Biochemist: The target is a DUF4276 family protein from Butyrivibrio, possibly just one domain of it.

Target sequence: MEIAVTGEGKTDYGMREYGCPTWKWGPIATYIRKVADKNDVSISLTPISREDISKIKIQRSMGSGLCGHGIPARKFTILMKLKGYDKGIFYCDADRESGAENTEVQARKRFEKVYKEVEDGLNVEGINAIPMIALRMIEAWIMGDKKAIEEALDIIIPDKLYPTNPELLWGDVHDPKSNYPKNYLTRMIASCDKRYKNYSTSMDDFCNIAEVTDIDTLRDTCRISFGKFCDDFDAL

Starting minibinder sequence: NVTEMWKEIMKLLAKFEEAIAKGDTKEAKKIADELEDETDKLYDEAEKSGVISKEGMDIFEYIELKAASFRLNYN

Co-folded model of the target and the binder:
Amino acid sequence: MEIAVTGEGKTDYGMREYGCPTWKWGPIATYIRKVADKNDVSISLTPISREDISKIKIQRSMGSGLCGHGIPARKFTILMKLKGYDKGIFYCDADRESGAENTEVQARKRFEKVYKEVEDGLNVEGINAIPMIALRMIEAWIMGDKKAIEEALDIIIPDKLYPTNPELLWGDVHDPKSNYPKNYLTRMIASCDKRYKNYSTSMDDFCNIAEVTDIDTLRDTCRISFGKFCDDFDAL
Amino acid sequence: NVTEMWKEIMKLLAKFEEAIAKGDTKEAKKIADELEDETDKLYDEAEKSGVISKEGMDIFEYIELKAASFRLNYN
């Protein structure tokens, strides 16, 4: 099964290595491969960059009624057709509003809004593409398996520091002490080991964590977002 | 009138394909912009007056894919 994949940036779907023809995948490729392996499905992933998506203009006849993430999702389907892909995965974060909405009701509402936007954009005849939406950011999925972080970074994280529900982490990005997912993850790791006193997140660490992540644990912990992706992948 | 707008779009499409075949990327880019504007105007006008045919929607899709292919390869 050949699958076209796009994401929002380097820390999720990867980048082209400078001076090299190869694509360096981010952690979402590892998650996709693990889900495919669990379903006993052989896959090959091909990136479609957001740079190429940005070159596409949607005619009103083809894009009427689309909003938000639905617009780049529709552009993705155009590139899929041009490149000969009928299967795709459109990754984005559900992170648009920086205000703190920390309840499960608000988190679900945000996820459902982004999911609807993407789904509407992907709804094109002859295209079988699914959303892959992190609630609220990829860091929530990175925190979906405590033992994966501990193994990849060779640390021990006390249970009292670990978030009960990573999908409910949200806060002010500019406040290092807030529950903004990147800030929480950074602070948690920095407090567990002196080697990581000045820790900052990286694509390489996320890839290493994803490689050792138990996909069933991640599915159960991040049931709203990752669980929905797994359900959609089963029908792909 | 919708019929005359269709005639103009088909004329622009022929010029677009000719510019691509000649390798005149500057002219092709100009025509791609014109095609986008004219197809949007036609869609708006046809929507006011009724249902756009399947054949008309197929032509809109063809134009969209042709312009997208050009922009991907030459922009």

Structural biologist: All the structures and outcomes here are computed predictions, and none has been tested by experiment.

Biochemist: The first step is I63Y, in the binder's third helix, where the isoleucine only grazes Q59 of the target. What does a tyrosine do?

Structural biologist: It is expected to hurt badly. The variant cannot be placed on the target with confidence. Losing so faint a contact hardly explains that, but the bulky ring may not fit where the isoleucine sits.

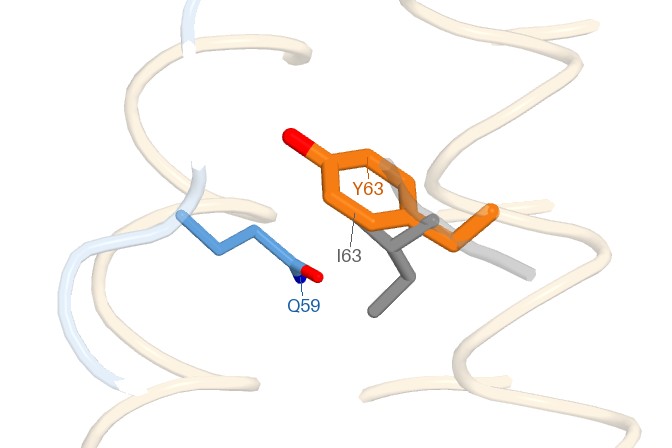
Replacement I63Y near target Q59, with the old side chain in gray, the new one in orange and target residues in blue. The close-ups each come from a single predicted structure, whose polar contacts are dashed; the discussion ignores those that don't recur across predictions.

Biochemist: And I63E, putting a negative charge on that same isoleucine's site beside target Q59?

Structural biologist: Binding is predicted to be severely impaired, again with no reliable pose. Since an aromatic ring and an acid both fare poorly, the position may need a branched aliphatic side chain, perhaps for the binder's own packing. The starting design remains the baseline.

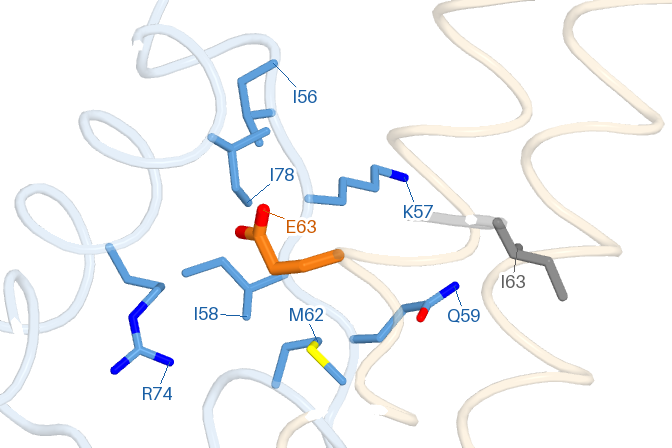
Replacement I63E overlaid on the baseline pose, with target I56, K57, I58, Q59, M62, R74 and I78.

Biochemist: Next door is E64Q. This glutamate hydrogen-bonds to the backbone of target Q59 and rests against Q59, M62 and I78. How does the amide compare?

Structural biologist: The variant is expected to be a much stronger binder, and it becomes the baseline. Q64 keeps those contacts, adds a hydrogen bond to the backbone of target K57, and bonds to Q59 through its own backbone. An amide can both donate and accept hydrogen bonds, which probably suits this loop, and it avoids burying a charge beside M62 and I78. Elsewhere, binder D40 now leans on target Q59 but loses its salt bridge to R60. Binder E36 stops packing against target K57, and binder T39 gives up its hydrogen bond to Q59.

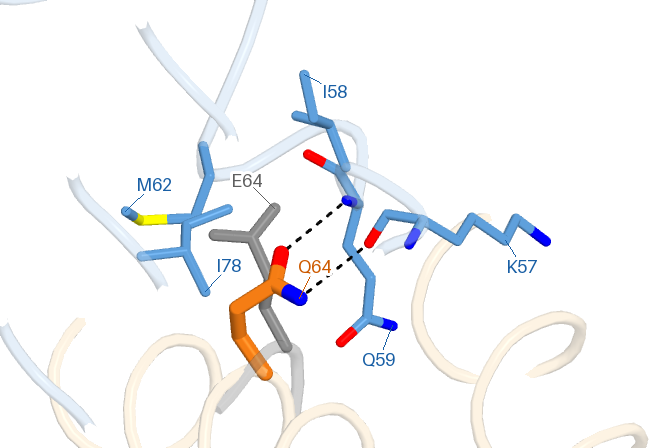
Replacement E64Q with target K57, I58, Q59, M62 and I78.

Biochemist: In the second helix, E36 now hydrogen-bonds through its backbone to target Q59. What about E36I?

Structural biologist: On this baseline it is expected to hurt a great deal, and no trustworthy complex emerges. Isoleucine has the same backbone atoms to offer, so the contacts leave the result unexplained. The glutamate stays.

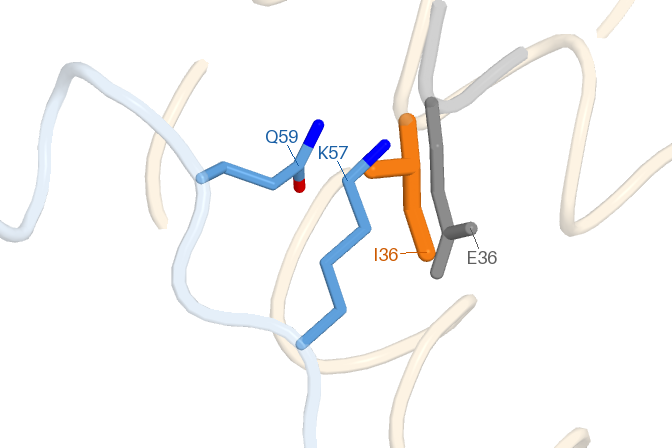
Replacement E36I overlaid on the baseline pose, with target K57 and Q59.

Biochemist: Now F16L and L72V together. F16, in the first helix, has no lasting contact with the target, while L72, in the third, lies against target D52 and L79.

Structural biologist: The pair is predicted to improve binding, and both are carried forward. L16 still makes no regular target contact, and the shorter V72 keeps D52 but lets go of L79. Binder E61 and L65 gain packing against target K81. The smaller side chains might let the third helix settle differently, but neither replacement can be credited alone.

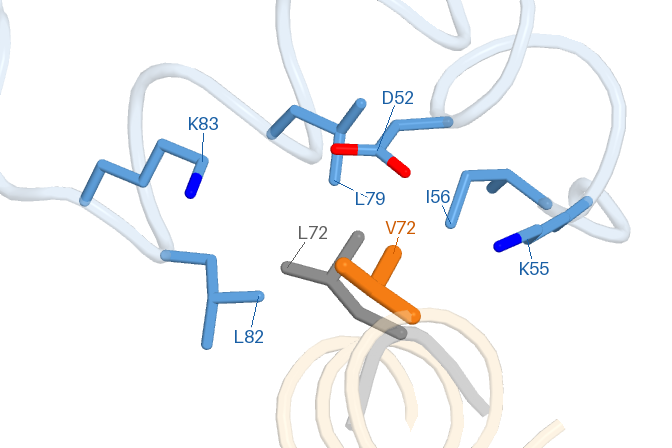
Replacement L72V with target D52, K55, I56, L79, L82 and K83.

Biochemist: F60L changes a third-helix ring that sits against target S61. What happens with leucine?

Structural biologist: A far weaker binder is expected, with no dependable placement on the target. Leucine is just as much a nonpolar residue, so the ring's size and flat face probably matter, either against S61 or in supporting the binder's helices. F60 is kept.

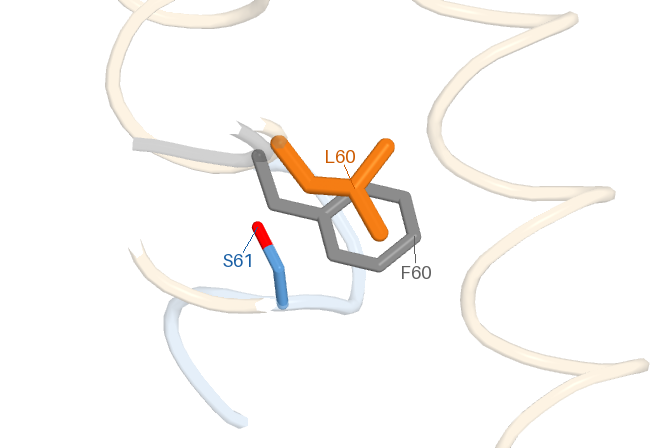
Replacement F60L overlaid on the baseline pose, with target S61.

Biochemist: The next step combines I20V and Y43W. I20, in the first helix, makes no consistent target contact, and Y43, in the second, rests on target R60 and S61.

Structural biologist: Predicted binding is essentially unchanged, so neither is adopted. V20 remains uninvolved and W43 covers the same target residues, though the backbone bond from binder E36 to target Q59 disappears. Either ring seems able to provide a surface for that arginine and serine.

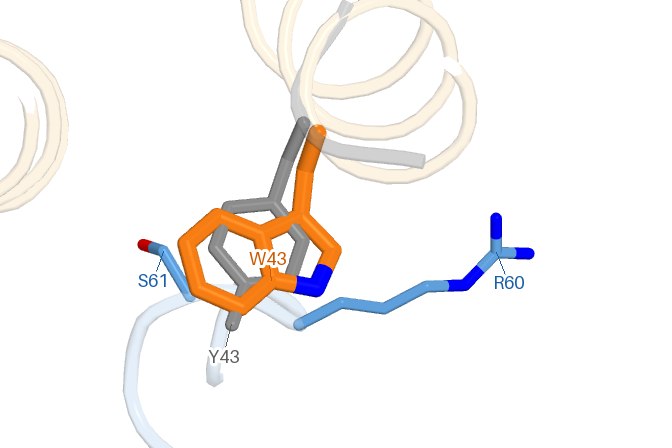
Replacement Y43W with target R60 and S61.

Biochemist: R71, toward the end of the third helix, just brushes target K55. How does R71L fare?

Structural biologist: It is expected to hurt, and the arginine stays. L71 lies against target K57, and other contacts shift. Binder D40 regains its salt bridge to target R60, binder K54 pairs with target E125, and binder Q64 reaches target I58. However, binder D37 loses a salt bridge to target K57, and binder E36 and D40 lose their contacts with Q59. My inference is that the long, polar arginine suits the edge of this loop better, though the contacts give a mixed picture.

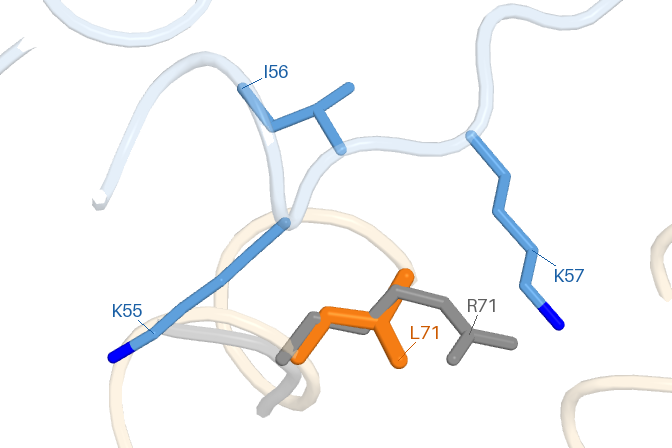
Replacement R71L with target K55, I56 and K57.

Biochemist: K41D reverses a charge in the second helix, at a lysine with no persistent target contact. What follows?

Structural biologist: It is expected to make little difference, and the baseline stands. D41 does not engage the target either. An acid near target R60 apparently gains nothing unless it is positioned to pair with it.

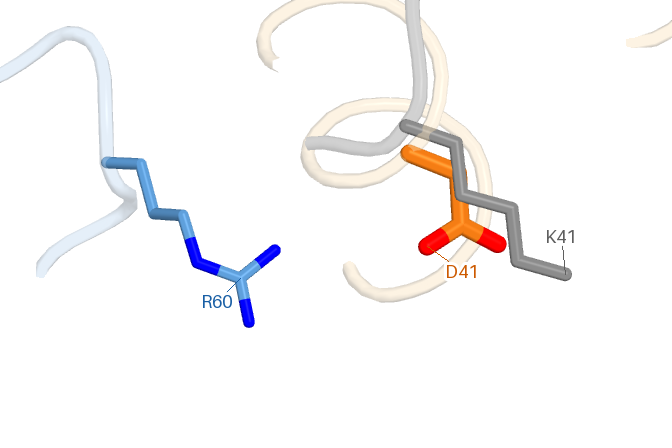
Replacement K41D with target R60.

Biochemist: What about Y43T with L65I? The tyrosine lies on target R60 and S61, and the third-helix leucine on target K81 and L82.

Structural biologist: Together they are predicted to impair binding, so both are dropped. T43 retains only S61, and I65 only L82. Binder Q64 loses its bond to the target K57 backbone, and binder E36 and D40 again part from target Q59. New contacts from binder D40 to target R60, binder M57 to target M62, and the binder F60 backbone to target Q59 do not seem to compensate. Both new residues branch close to the backbone, so they may have too little reach and suit a helix less well. Their effects cannot be separated.

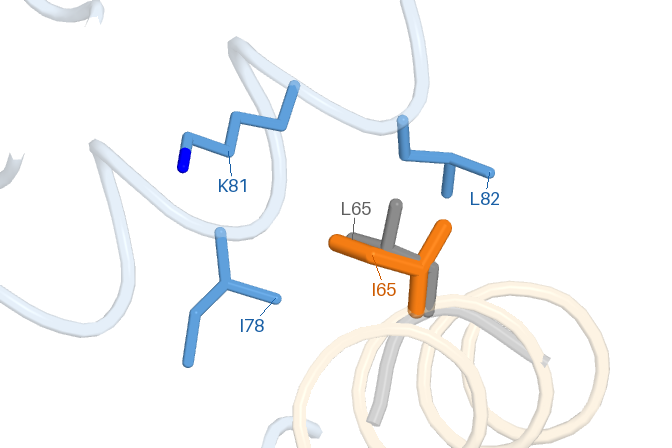
Replacement L65I with target I78, K81 and L82.

Biochemist: E36I comes up again, now on the baseline containing L16 and V72. Here the glutamate rests against target K57 as well as making its backbone bond to Q59.

Structural biologist: This time it is expected to help, and I36 joins the baseline. It packs against both K57 and Q59. Binder T39 recovers its hydrogen bond to target Q59, the binder F60 backbone bonds to Q59 too, and binder D40 regains its salt bridge with target R60. Binder E61 and Q64 lose packing on target K81 and M62, respectively. Isoleucine plausibly suits the nonpolar stems of lysine and glutamine, but only in the right setting. The same replacement fares very poorly without F16L and L72V, which may alter how the helices meet the loop.

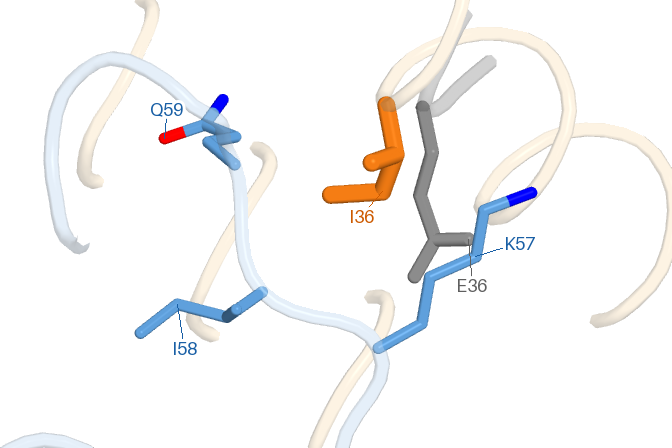
Replacement E36I with target K57, I58 and Q59.

Biochemist: Then there is D40N, in the second helix. The aspartate packs against target R60, forms a salt bridge with it and hydrogen-bonds to its backbone.

Structural biologist: The prediction is a much weaker binder, without a credible pose, so D40 stays. Asparagine has nearly the same shape, which points to the negative charge as the important feature. Swapping an acid for an amide is favorable at binder position 64, but this acid has an arginine to pair with.

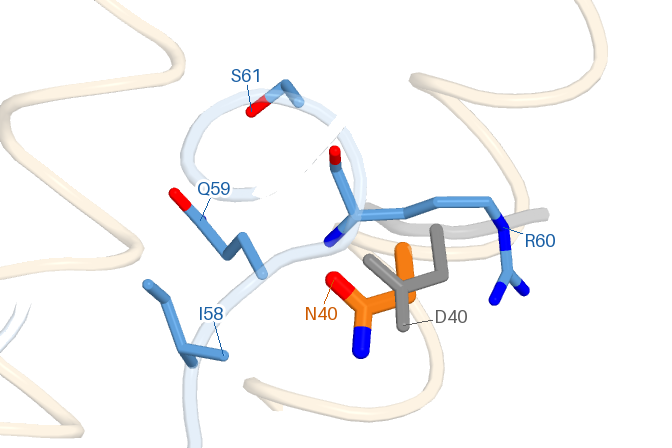
Replacement D40N overlaid on the baseline pose, with target I58, Q59, R60 and S61.

Biochemist: E17, in the first helix, has no sustained contact with the target. What does E17A do?

Structural biologist: It is predicted to impair binding sharply and is not kept. The complex can no longer be modelled with confidence, which the interface contacts do not explain. The glutamate might support the binder's own fold, but that is a guess.

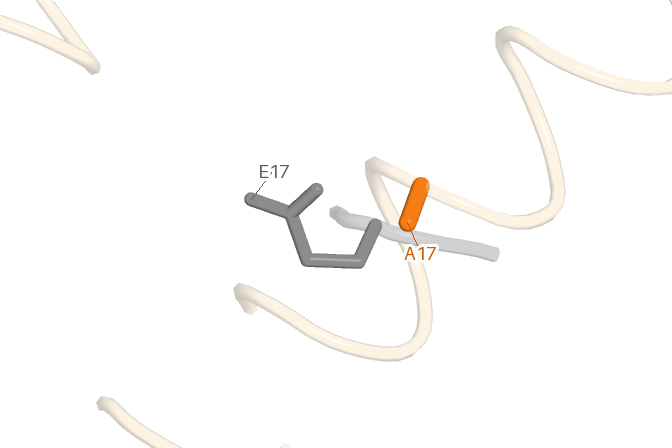
Replacement E17A overlaid on the baseline pose, with no target residue near enough to show.

Biochemist: I63V trims one carbon from the isoleucine that skims target Q59. How does that go?

Structural biologist: It is expected to hurt, though less than tyrosine or glutamate does on the starting design. V63 skims Q59 in the same way, so target contacts offer no explanation. All three variants fit the idea that isoleucine fills a space in the binder particularly well, and it stays.

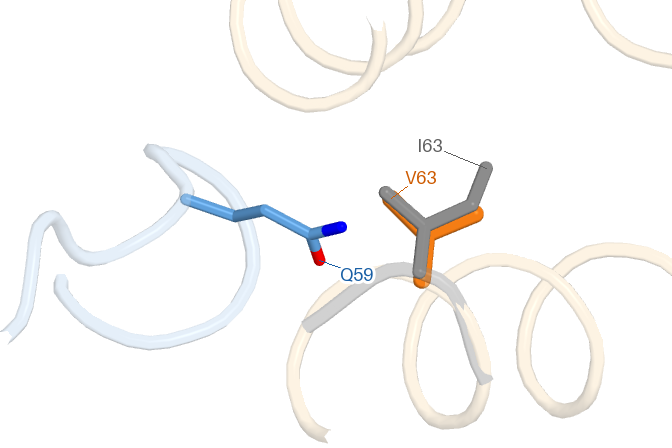
Replacement I63V with target Q59.

Biochemist: And M10R, at a first-helix methionine that makes no regular contact with the target?

Structural biologist: No real change in binding is expected. R10 also stays out of the interface, and the position seems to tolerate a long, charged side chain. The baseline keeps its methionine.

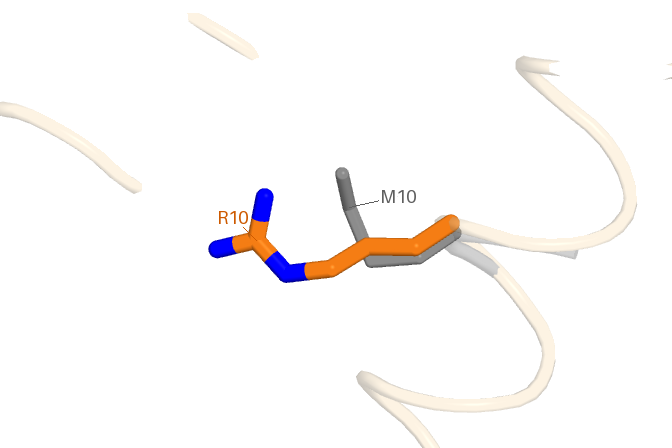
Replacement M10R, with no target residue near enough to show.

Biochemist: Which design comes out best overall?

Structural biologist: The one carrying F16L, E36I, E64Q and L72V. It is expected to be a far stronger binder than the starting design, and its interface is predicted with confidence.

Final sequence: NVTEMWKEIMKLLAKLEEAIAKGDTKEAKKIADELIDETDKLYDEAEKSGVISKEGMDIFEYIQLKAASFRVNYN

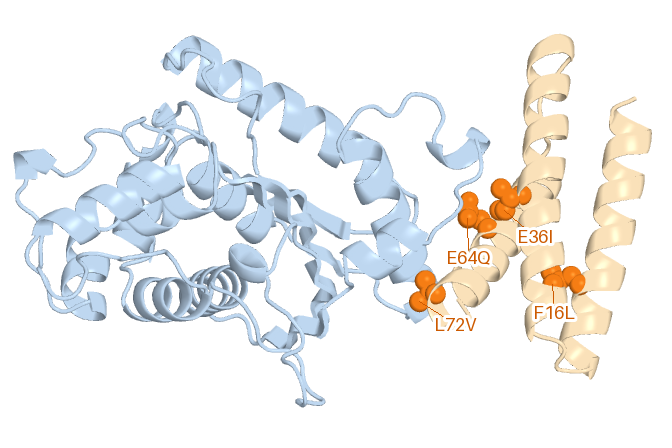
The whole final complex, with the target in pale blue, the binder in pale orange and the side chains that differ from the start as orange spheres.

Biochemist: So what does this target want from a binder?

Structural biologist: The predictions favor the second and third helices gripping the target stretch from K55 to S61. For its exposed backbone, they favor a neutral amide at binder position 64, bonding to target K57 and Q59, and an arginine at 71, which in the final design bonds to K55. The target's positive charges are met by binder acids: D40 and D44 for R60, D37 for K57, and E61 for K81. Binder T39 offers a hydroxyl to target Q59.

Aromatic rings are favored at binder positions 43 and 60, over target R60 and S61. Isoleucine at 36 covers target K57 and Q59, but is favored only with L16 and V72 present. Binder A68, S69 and V72 fit compactly against target I56, L82 and D52, respectively.

The predictions argue against neutralizing binder D40, putting leucine at 60 or 71, or combining threonine at 43 with isoleucine at 65. They also favor leaving binder I63 and E17 alone, even though these make little or no contact with the target.